# Substitutions in an antibody Fv directed at a bacterial nucleotidyl transferase domain protein

The target was a bacterial polymerase nucleotidyl transferase domain-containing protein.

Target sequence: MIAQKSDKTGYTKPSQTENMLHLSTVPHQAIEAFCRKHHVRRLSLFGSAARGELRPESDVDVLVEFQAEARVGFLELSRMQRELTEIFHRPVDLVPRAGLKPAIREQILEEEVVLYAA

Starting Fv, numbered sequentially along each chain: VH: QVQLVQSGAEVKKPGSSVKVSCKASGYTKPGVRDSWVRQAPGQGLEYLGIINPETGGTNYNEKFKGRVTITADKSTSTAYMELSSLRSEDTAVYYCARLLYELPFFSWVIDVWGQGTMVTVSS VL: DVVMTQSPLSLPVTLGQPASISCRSSQSLLRRNGNNNLYWFQQRPGQSPRRLIYKASIRASGVPDRFSGSGSGTDFTLKISRVEAEDVGVYYCMQSRQRPYTFGQGTKLEIK

Predicted starting complex, target first:
């Protein structure tokens, strides 16, 4: 957490180094293990998180595409959402890619942050 | 840690095209973007456009949209910028720069720049 | 397009003294998440740009702590507490709040 100071003579806030940011990174290996476990072909961020506009209390929008042979029901989707919430340390809104309208899928191509692809 | 290595300098005639390559040591997961910026001699920096190499999605500076094309080849970890209908005003050093997504902070940051490619347009 | 204006454009400094560079944007760079989408880059003679500061105040890895960034909205400042010989070069601010990304004109720092 960055400590902030107000100062009438100018904007002087504590600077922080990029190295300190790495101590709290989401483990990439956890995302890979999750995707293998749940037969995920592609896992991505979209929406405000992908655009770098995520507010502190907002859910993280996550897009999932399953491998062709996968059969995923409501219970597995619920478990996946809980597991991703633990991985990101934030509430996750998990959306299957197949549920997106084609126009929206095209609109997010540049914005989409691919976290895993098989 | 990631290095971006660009193709060598080029001398071109007006009206021709140039294609500059930018090879990374590998794409770092999660998400990256490759952007292109130029700097005319003695001048400042100017953004040309950006590509999501994982999806092929692009965004171009409208000033250059009719003349610039940015592509990526995931199999070789290489991005390309092609500028057509060259003019003497296009003489510049062309840079690629990589953006990384900082997952814990859900934000983008420019990480590293290539060494630059001098393109000289003269008749 | 967002216009970025730096001052001064030329900055001769005595070795060991502080330096300050101003950057003003034509539009606010502050997002609702509290981030200011502003970078400071250093370009040493003959080299590509190097990231110094991002999000207005966060120092990049490997950048000495004598460099600091401050400001919010439309007014931003880069400070060097004690200028060293290796700090010679051109300094640029850049906004990433909206496309196209745009840069200030640059500030050439020289040792007197």
């Amino acid at each position: 957490m960055i400590a902030q100071k107000s100062d009438k003579t100018g904007y002087t806030k504590p600077s922080q180094t990029e190295n300190m940011l790495h101590l709290s990174t989401v483990p990439h290996q956890a995302i890979e293990a999750f995707c293998r476990k749940h037969h995920v072909r592609r896992l991505s961020l979209f929406g405000s998180a992908a655009r770098g506009e995520l507010r502190p209390e907002s859910d993280v929008d996550v897009l999932v595409e399953f491998q062709a042979e996968a059969r995923v029901g409501f219970l597995e989707l619920s478990r996946m959402q809980r597991e991703l919430t633990e991985i990101f340390h934030r509430p996750v809104d998990l959306v299957p890619r197949a549920g997106l309208k084609p126009a929206i899928r095209e609109q997010i191509l540049e914005e989409e942050v691919v976290l895993y692809a098989a | 840690q990631v290095q971006l290595v660009q193709s060598g300098a080029e001398v071109k005639k007006p009206g021709s095209s140039v294609k500059v390559s930018c090879k990374a040591s590998g794409y770092t997961k999660p998400g990256v973007r490759d952007s292109w910026v130029r700097q005319a001699p003695g001048q400042g920096l100017e953004y040309l456009g950006i590509i999501n190499p994982e999806t092929g999605g692009t965004n171009y500076n409208e000033k250059f949209k009719g003349r610039v094309t940015i592509t990526a080849d995931k199999s070789t970890s290489t991005a390309y910028m092609e500028l057509s209908s060259l003019r003497s005003e296009d003489t510049a050093v062309y840079y690629c720069a990589r953006l990384l997504y900082e997952l814990p902070f859900f934000s983008w940051v420019i990480d590293v720049w290539g060494q630059g490619t001098m393109v000289t347009v003269s008749s | 397009d967002v216009v970025m204006t730096q001052s001064p454009l030329s900055l001769p400094v005595t070795l060991g003294q502080p330096a300050s560079i101003s950057c003003r944007s034509s539009q606010s760079l502050l997002r609702r998440n509290g981030n200011n989408n502003l970078y400071w880059f250093q370009q040493r003679p003959g080299q590509s740009p190097r990231r110094l500061i991002y999000k207005a105040s966060i120092r990049a890895s490997g950048v000495p702590d004598r460099f600091s960034g401050s400001g919010s909205g439309t007014d931003f400042t880069l400070k060097i507490s004690r200028v060293e010989a290796e700090d010679v070069g051109v300094y640029y601010c850049m906004q990433s709040r909206q496309r196209p990304y745009t840069f200030g004109q640059g500030t050439k720092l020289e040792i007197k």

All structures and binding changes were computed rather than measured, and reflect how favorable each variant's interface was predicted to be.

## VH F106N

The Fv bearing VH F106N was predicted to bind about as well as the starting design, which remained the parent sequence. In CDR-H3, F106 had rested against target L45, A49, L54, V60, F88 and R90. In a shifted pose, N106 instead hydrogen-bonded to the backbone of target L21 and G52, while VH Y101 and L103 reached target L23. These contacts may have offset the lost packing.

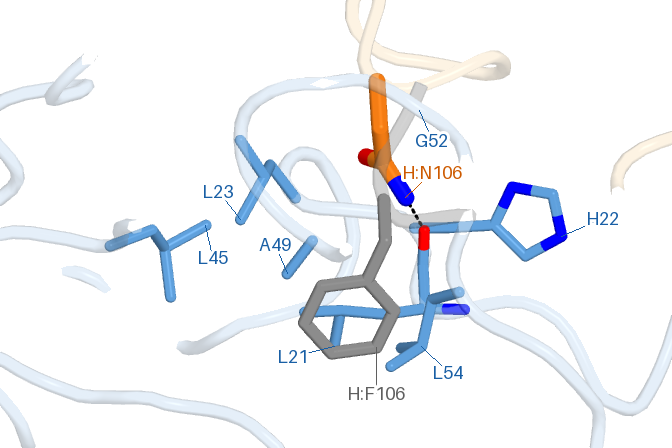
VH F106N near target L21, L45, A49, G52 and L54, with the old side chain gray, the new one orange and target residues blue. Only one of the repeated predictions is pictured each time, with dashes for its possible hydrogen bonds; only those that persist from model to model count as bonds in the text.

## VH G57K

For the VH G57K variant, predicted binding strength persisted, and the parent sequence was kept. This CDR-H2 glycine had only grazed target L109 and E110. Lysine packed against E110, but VH R33 lost its salt bridge and hydrogen bond to that residue, suggesting an even exchange.

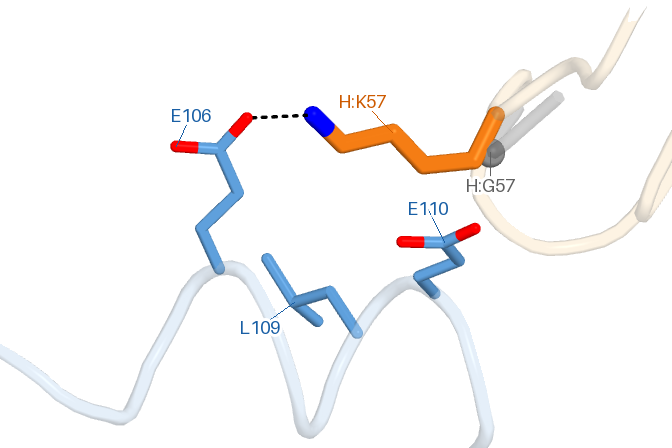
VH G57K with target E106, L109 and E110.

## VL S57L

As for VL S57L, the modelled Fv bound about as well as before. The CDR-L2 serine had scarcely reached target Q16, and leucine made no consistent contact, as befits a peripheral position. The substitution was not retained.

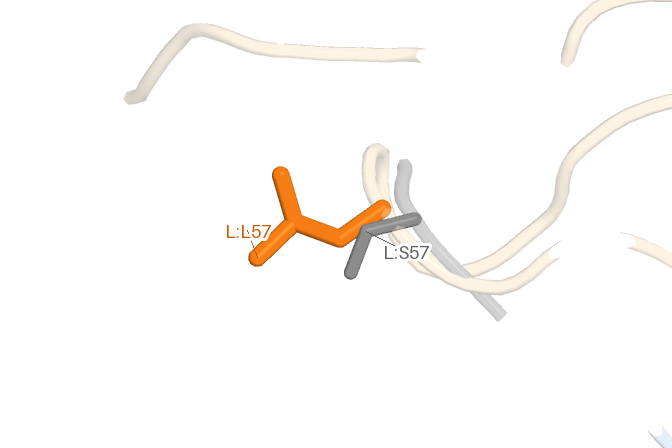
VL S57L, with no target residue near enough to draw.

## VH K29V

The VH K29V variant's affinity was estimated to be close to that of the parent sequence, which was kept. Valine gave up only a marginal contact between CDR-H1 and target H28. Elsewhere, VH E102 met target L21 and VL Y54 met target E18, without evident benefit.

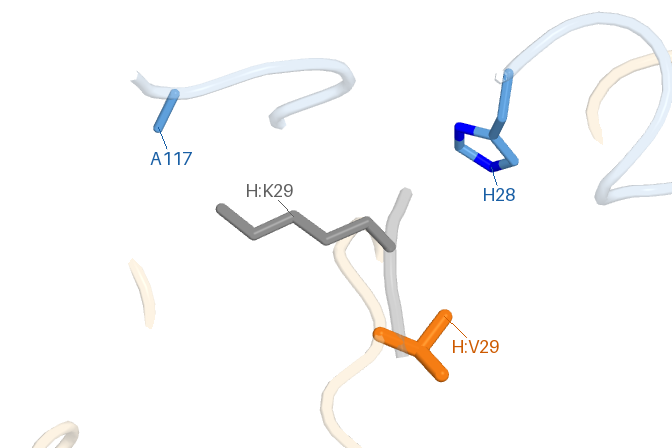
VH K29V with target H28 and A117.

## VH R33K and VH P104E

The predicted interaction of the VH R33K/P104E variant gained greatly in strength, and it became the parent sequence. In CDR-H1, R33 had formed a salt bridge with target E110 and hydrogen bonds to the backbone of E110, E111 and E112. K33 kept both interactions with E110 and packed against E110 and E111, while a shift in pose brought VH I50 onto E110.

In CDR-H3, P104 had brushed target S24, T25 and V26, and E104 brushed only T25. Lysine may have fitted the acidic patch better than the bulkier arginine, but neither substitution was tested alone.

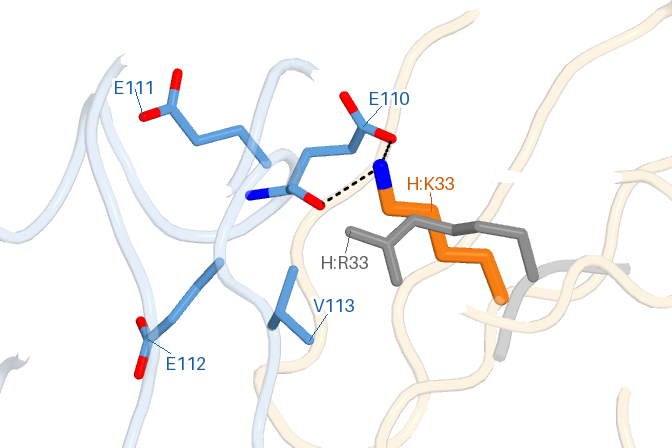
VH R33K with target E110, E111, E112 and V113.

## VH K29T and VH G57R

The Fv bearing VH K29T and G57R was predicted to bind worse than the parent sequence and was discarded. T29 lost the faint contact with target H28. R57, unlike glycine, packed against target E110, and in the altered pose VH K33 lost its contacts with that glutamate. Competition between the two basic side chains was plausible, although K29T may have contributed.

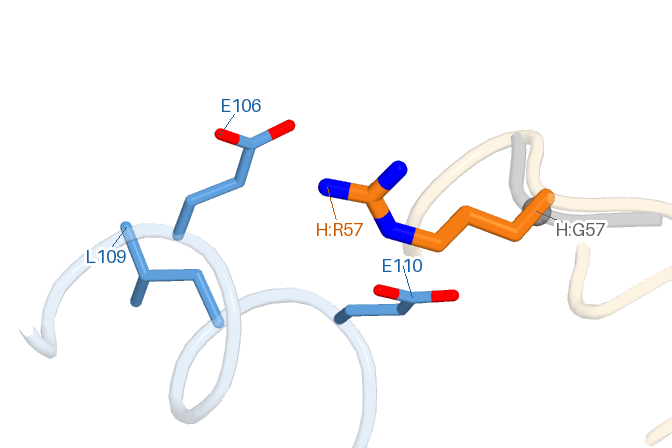
VH G57R with target E106, L109 and E110, the previous binder superimposed on the new pose.

## VH P30Y

For the VH P30Y variant, predicted binding strength grew, and the substitution was carried forward. The CDR-H1 proline had only skimmed target V114 and L115, whereas tyrosine packed against L115. Better coverage of this nonpolar side chain probably outweighed the loss of packing between VH Y101 and target A49.

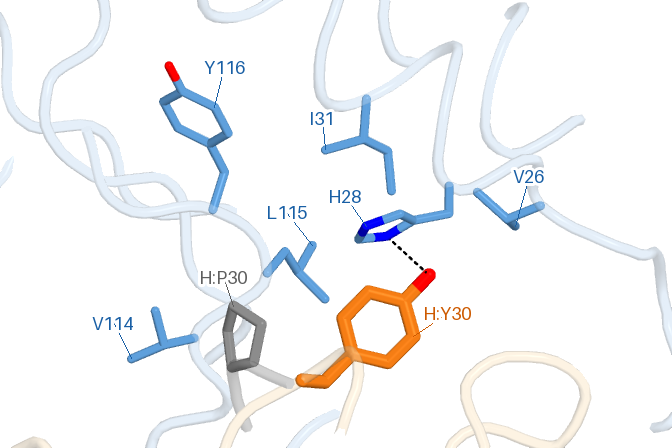
VH P30Y with target V26, H28, V114 and L115.

## VH K33A

With VH K33A, the modelled Fv ended up binding far worse, and the parent sequence stood. K33 had lain against target E110 and formed a salt bridge with it. The variant could not be placed reliably on the target, suggesting that lysine's charge, reach or both helped anchor the complex.

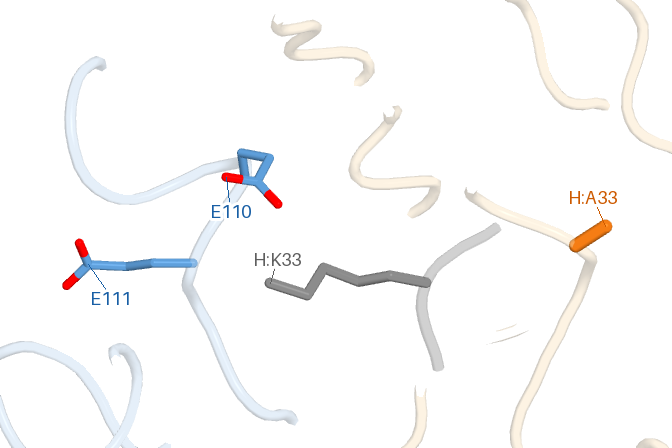
VH K33A with target E110 and E111, the variant superimposed on the earlier pose.

## VH N52R and VH L103A

The VH N52R/L103A variant's affinity was estimated to be far lower than that of the parent sequence, and it was dropped. In CDR-H2, N52 had hydrogen-bonded to the backbone of target L109, E110 and E112; the longer arginine bonded to that of E111 and E112. In CDR-H3, L103 had packed against target V26 and L115, but alanine hardly reached L115. The pose moved, breaking the VH K33 salt bridge and the backbone bond from VH G31 to target V114. Either substitution, or both, could have been responsible.

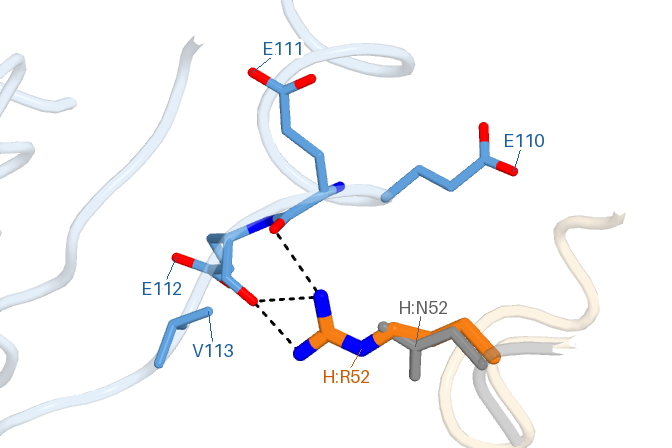
VH N52R with target E110, E111 and E112, the previous binder superimposed on the new pose.

## VH V109T

The VH V109T variant's predicted interaction kept roughly the strength of the parent sequence, which was retained. Neither side chain at this CDR-H3 position engaged the target steadily, which probably explained the tolerance.

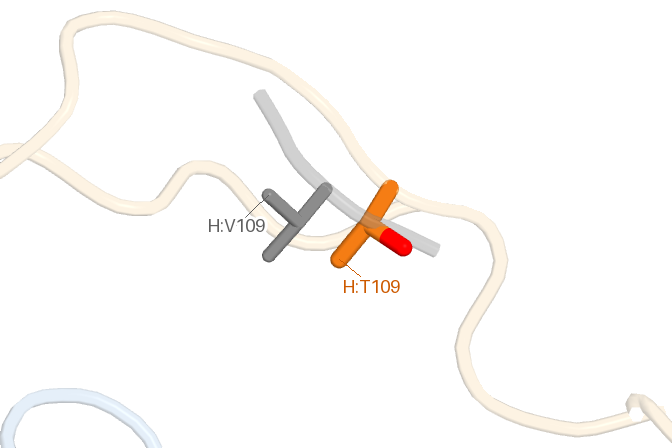
VH V109T, with no target residue within drawing range.

## VH G57H and VH Y101S

The Fv bearing VH G57H and Y101S was predicted to bind far worse than the parent sequence and was set aside. G57 had made only glancing contacts, whereas Y101 in CDR-H3 had packed against target L45 and V113 and hydrogen-bonded to the A49 backbone. No dependable pose emerged, so loss of the aromatic ring and crowding by histidine both remained possible causes.

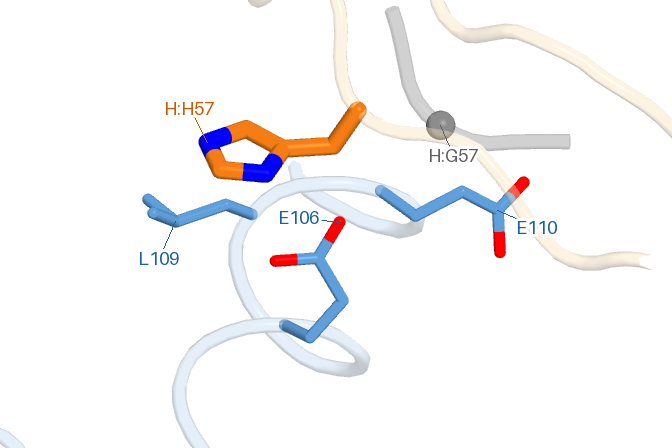
VH G57H with target E106, L109 and E110.

## VH Y101S and VL N35S

For the VH Y101S/VL N35S variant, predicted binding strength shrank, and neither substitution was kept. S101 lost the tyrosine's contacts and merely grazed target L23. The Fv shifted, gaining VL contacts with target R51 and E53 but pulling VH L103 off target V26 and L115. VL position 35 had no stable contact before or after, making Y101S the likelier cause.

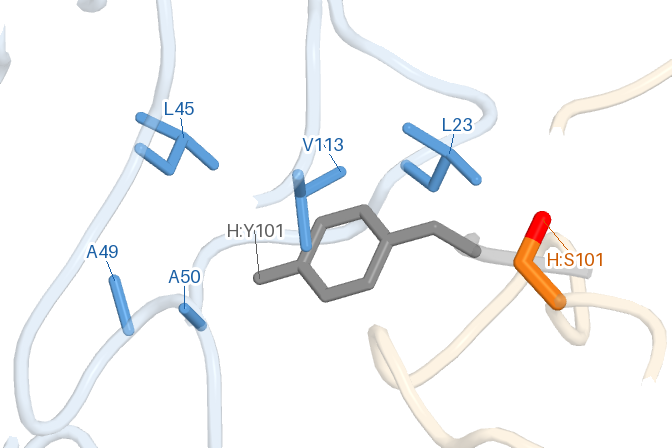
VH Y101S with target L23, L45, A49, A50 and V113.

## VH F106Y

As for VH F106Y, the modelled Fv ended up binding better, and it became the parent sequence. In an adjusted pose, tyrosine preserved the packing against target L45, L54, V60 and R90, but not F88. Its hydroxyl might suit a nonpolar site bordered by arginine, but no new hydrogen bond appeared, and the contacts did not explain the gain.

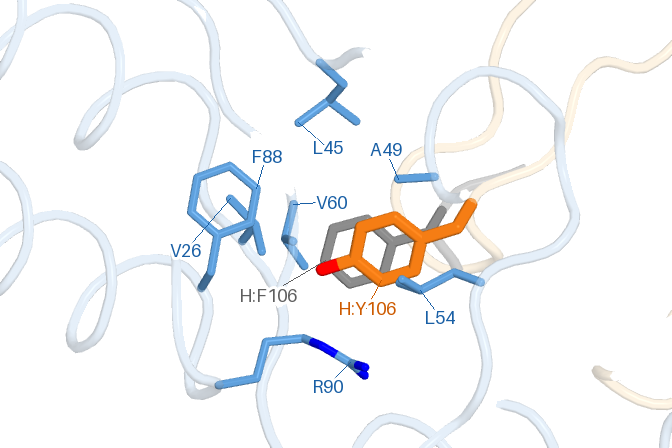
VH F106Y with target L45, L54, V60, F88 and R90.

## VL R32Q

The VL R32Q variant's affinity was estimated to be close to that of the parent sequence, and it was not adopted. In CDR-L1, R32 had lain against the similarly charged target R55. Glutamine kept that packing and added a hydrogen bond as the pose shifted. Why this apparently better match brought no gain was unclear.

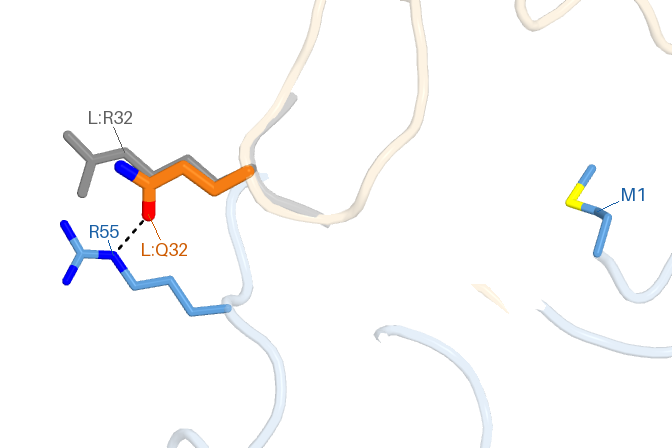
VL R32Q with target M1 and R55.

## VH W108K

The VH W108K variant's predicted interaction lost strength against the parent sequence, so tryptophan was kept. In CDR-H3, W108 had hydrogen-bonded to the backbone of target A50 and packed against V113. Lysine only skirted target A50 and R51, and in the new pose VH Y106 left target L45. A flexible, charged chain apparently could not replace the indole's broad surface and fixed hydrogen-bond donor.

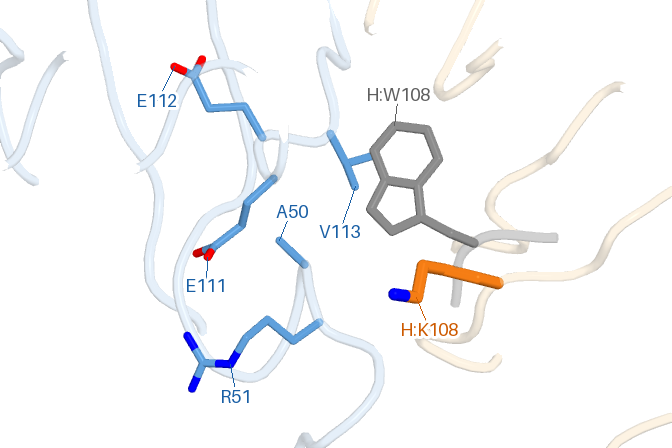
VH W108K with target A50, R51 and V113.

## VH T55V and VL R32F

The Fv bearing VH T55V and VL R32F was predicted to bind worse than the parent sequence and was not retained. In CDR-H2, valine kept threonine's packing against target L109 and E112 and added R42, but lost the hydrogen bond to the L109 backbone. VL F32 still rested on target R55, without the like charge. The pose shifted, removing hydrogen bonds from VH E54 to target R42 and from VL N33 to target G52. These polar losses may have outweighed the added packing, although the substitutions were not separated.

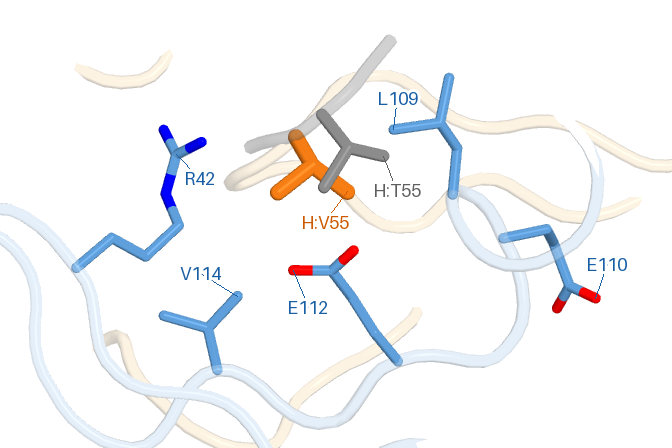
VH T55V with target R42, L109 and E112.

## Final design and target preferences

The best design carried VH P30Y, R33K, P104E and F106Y. It was predicted to bind far better than the start, with a confidently modelled interface.

Final sequence: VH: QVQLVQSGAEVKKPGSSVKVSCKASGYTKYGVKDSWVRQAPGQGLEYLGIINPETGGTNYNEKFKGRVTITADKSTSTAYMELSSLRSEDTAVYYCARLLYELEFYSWVIDVWGQGTMVTVSS VL: DVVMTQSPLSLPVTLGQPASISCRSSQSLLRRNGNNNLYWFQQRPGQSPRRLIYKASIRASGVPDRFSGSGSGTDFTLKISRVEAEDVGVYYCMQSRQRPYTFGQGTKLEIK

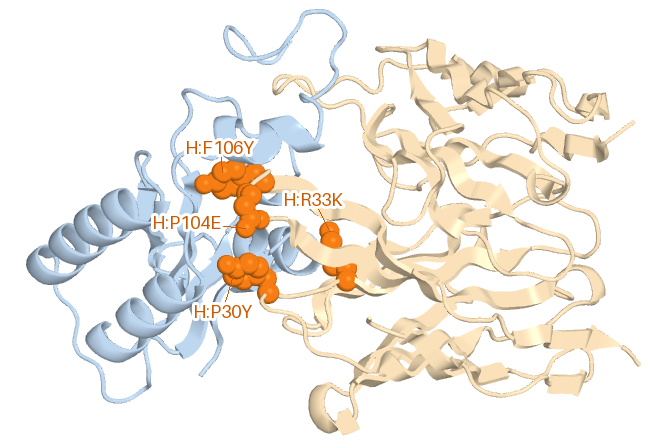
The whole final complex, with the target pale blue, the binder pale orange and side chains differing from the start as orange spheres.

At the target's acidic L109–E112 segment, the predictions favored a charged and polar network: lysine at VH 33 (introduced together with VH E104) and VL R99 pairing with E110, and the short side chains of VH N52 and T55 bonding to the backbone. On the target's nonpolar surface, they favored large side chains: VH Y30 and L103 against L115, VH Y101 and W108 against V113, and VH Y106 against L45, L54 and V60. Tyrosine was preferred at VH 106, although asparagine matched phenylalanine in the starting design.

The predictions disfavored alanine at VH 33 and lysine at VH 108. On the less certain evidence of paired substitutions, they also argued against shrinking VH 101 or 103, lengthening VH 52, or removing the hydroxyl at VH 55. No larger residue tried at VH 57 gave a better variant, so glycine remained the favored choice beside target E110.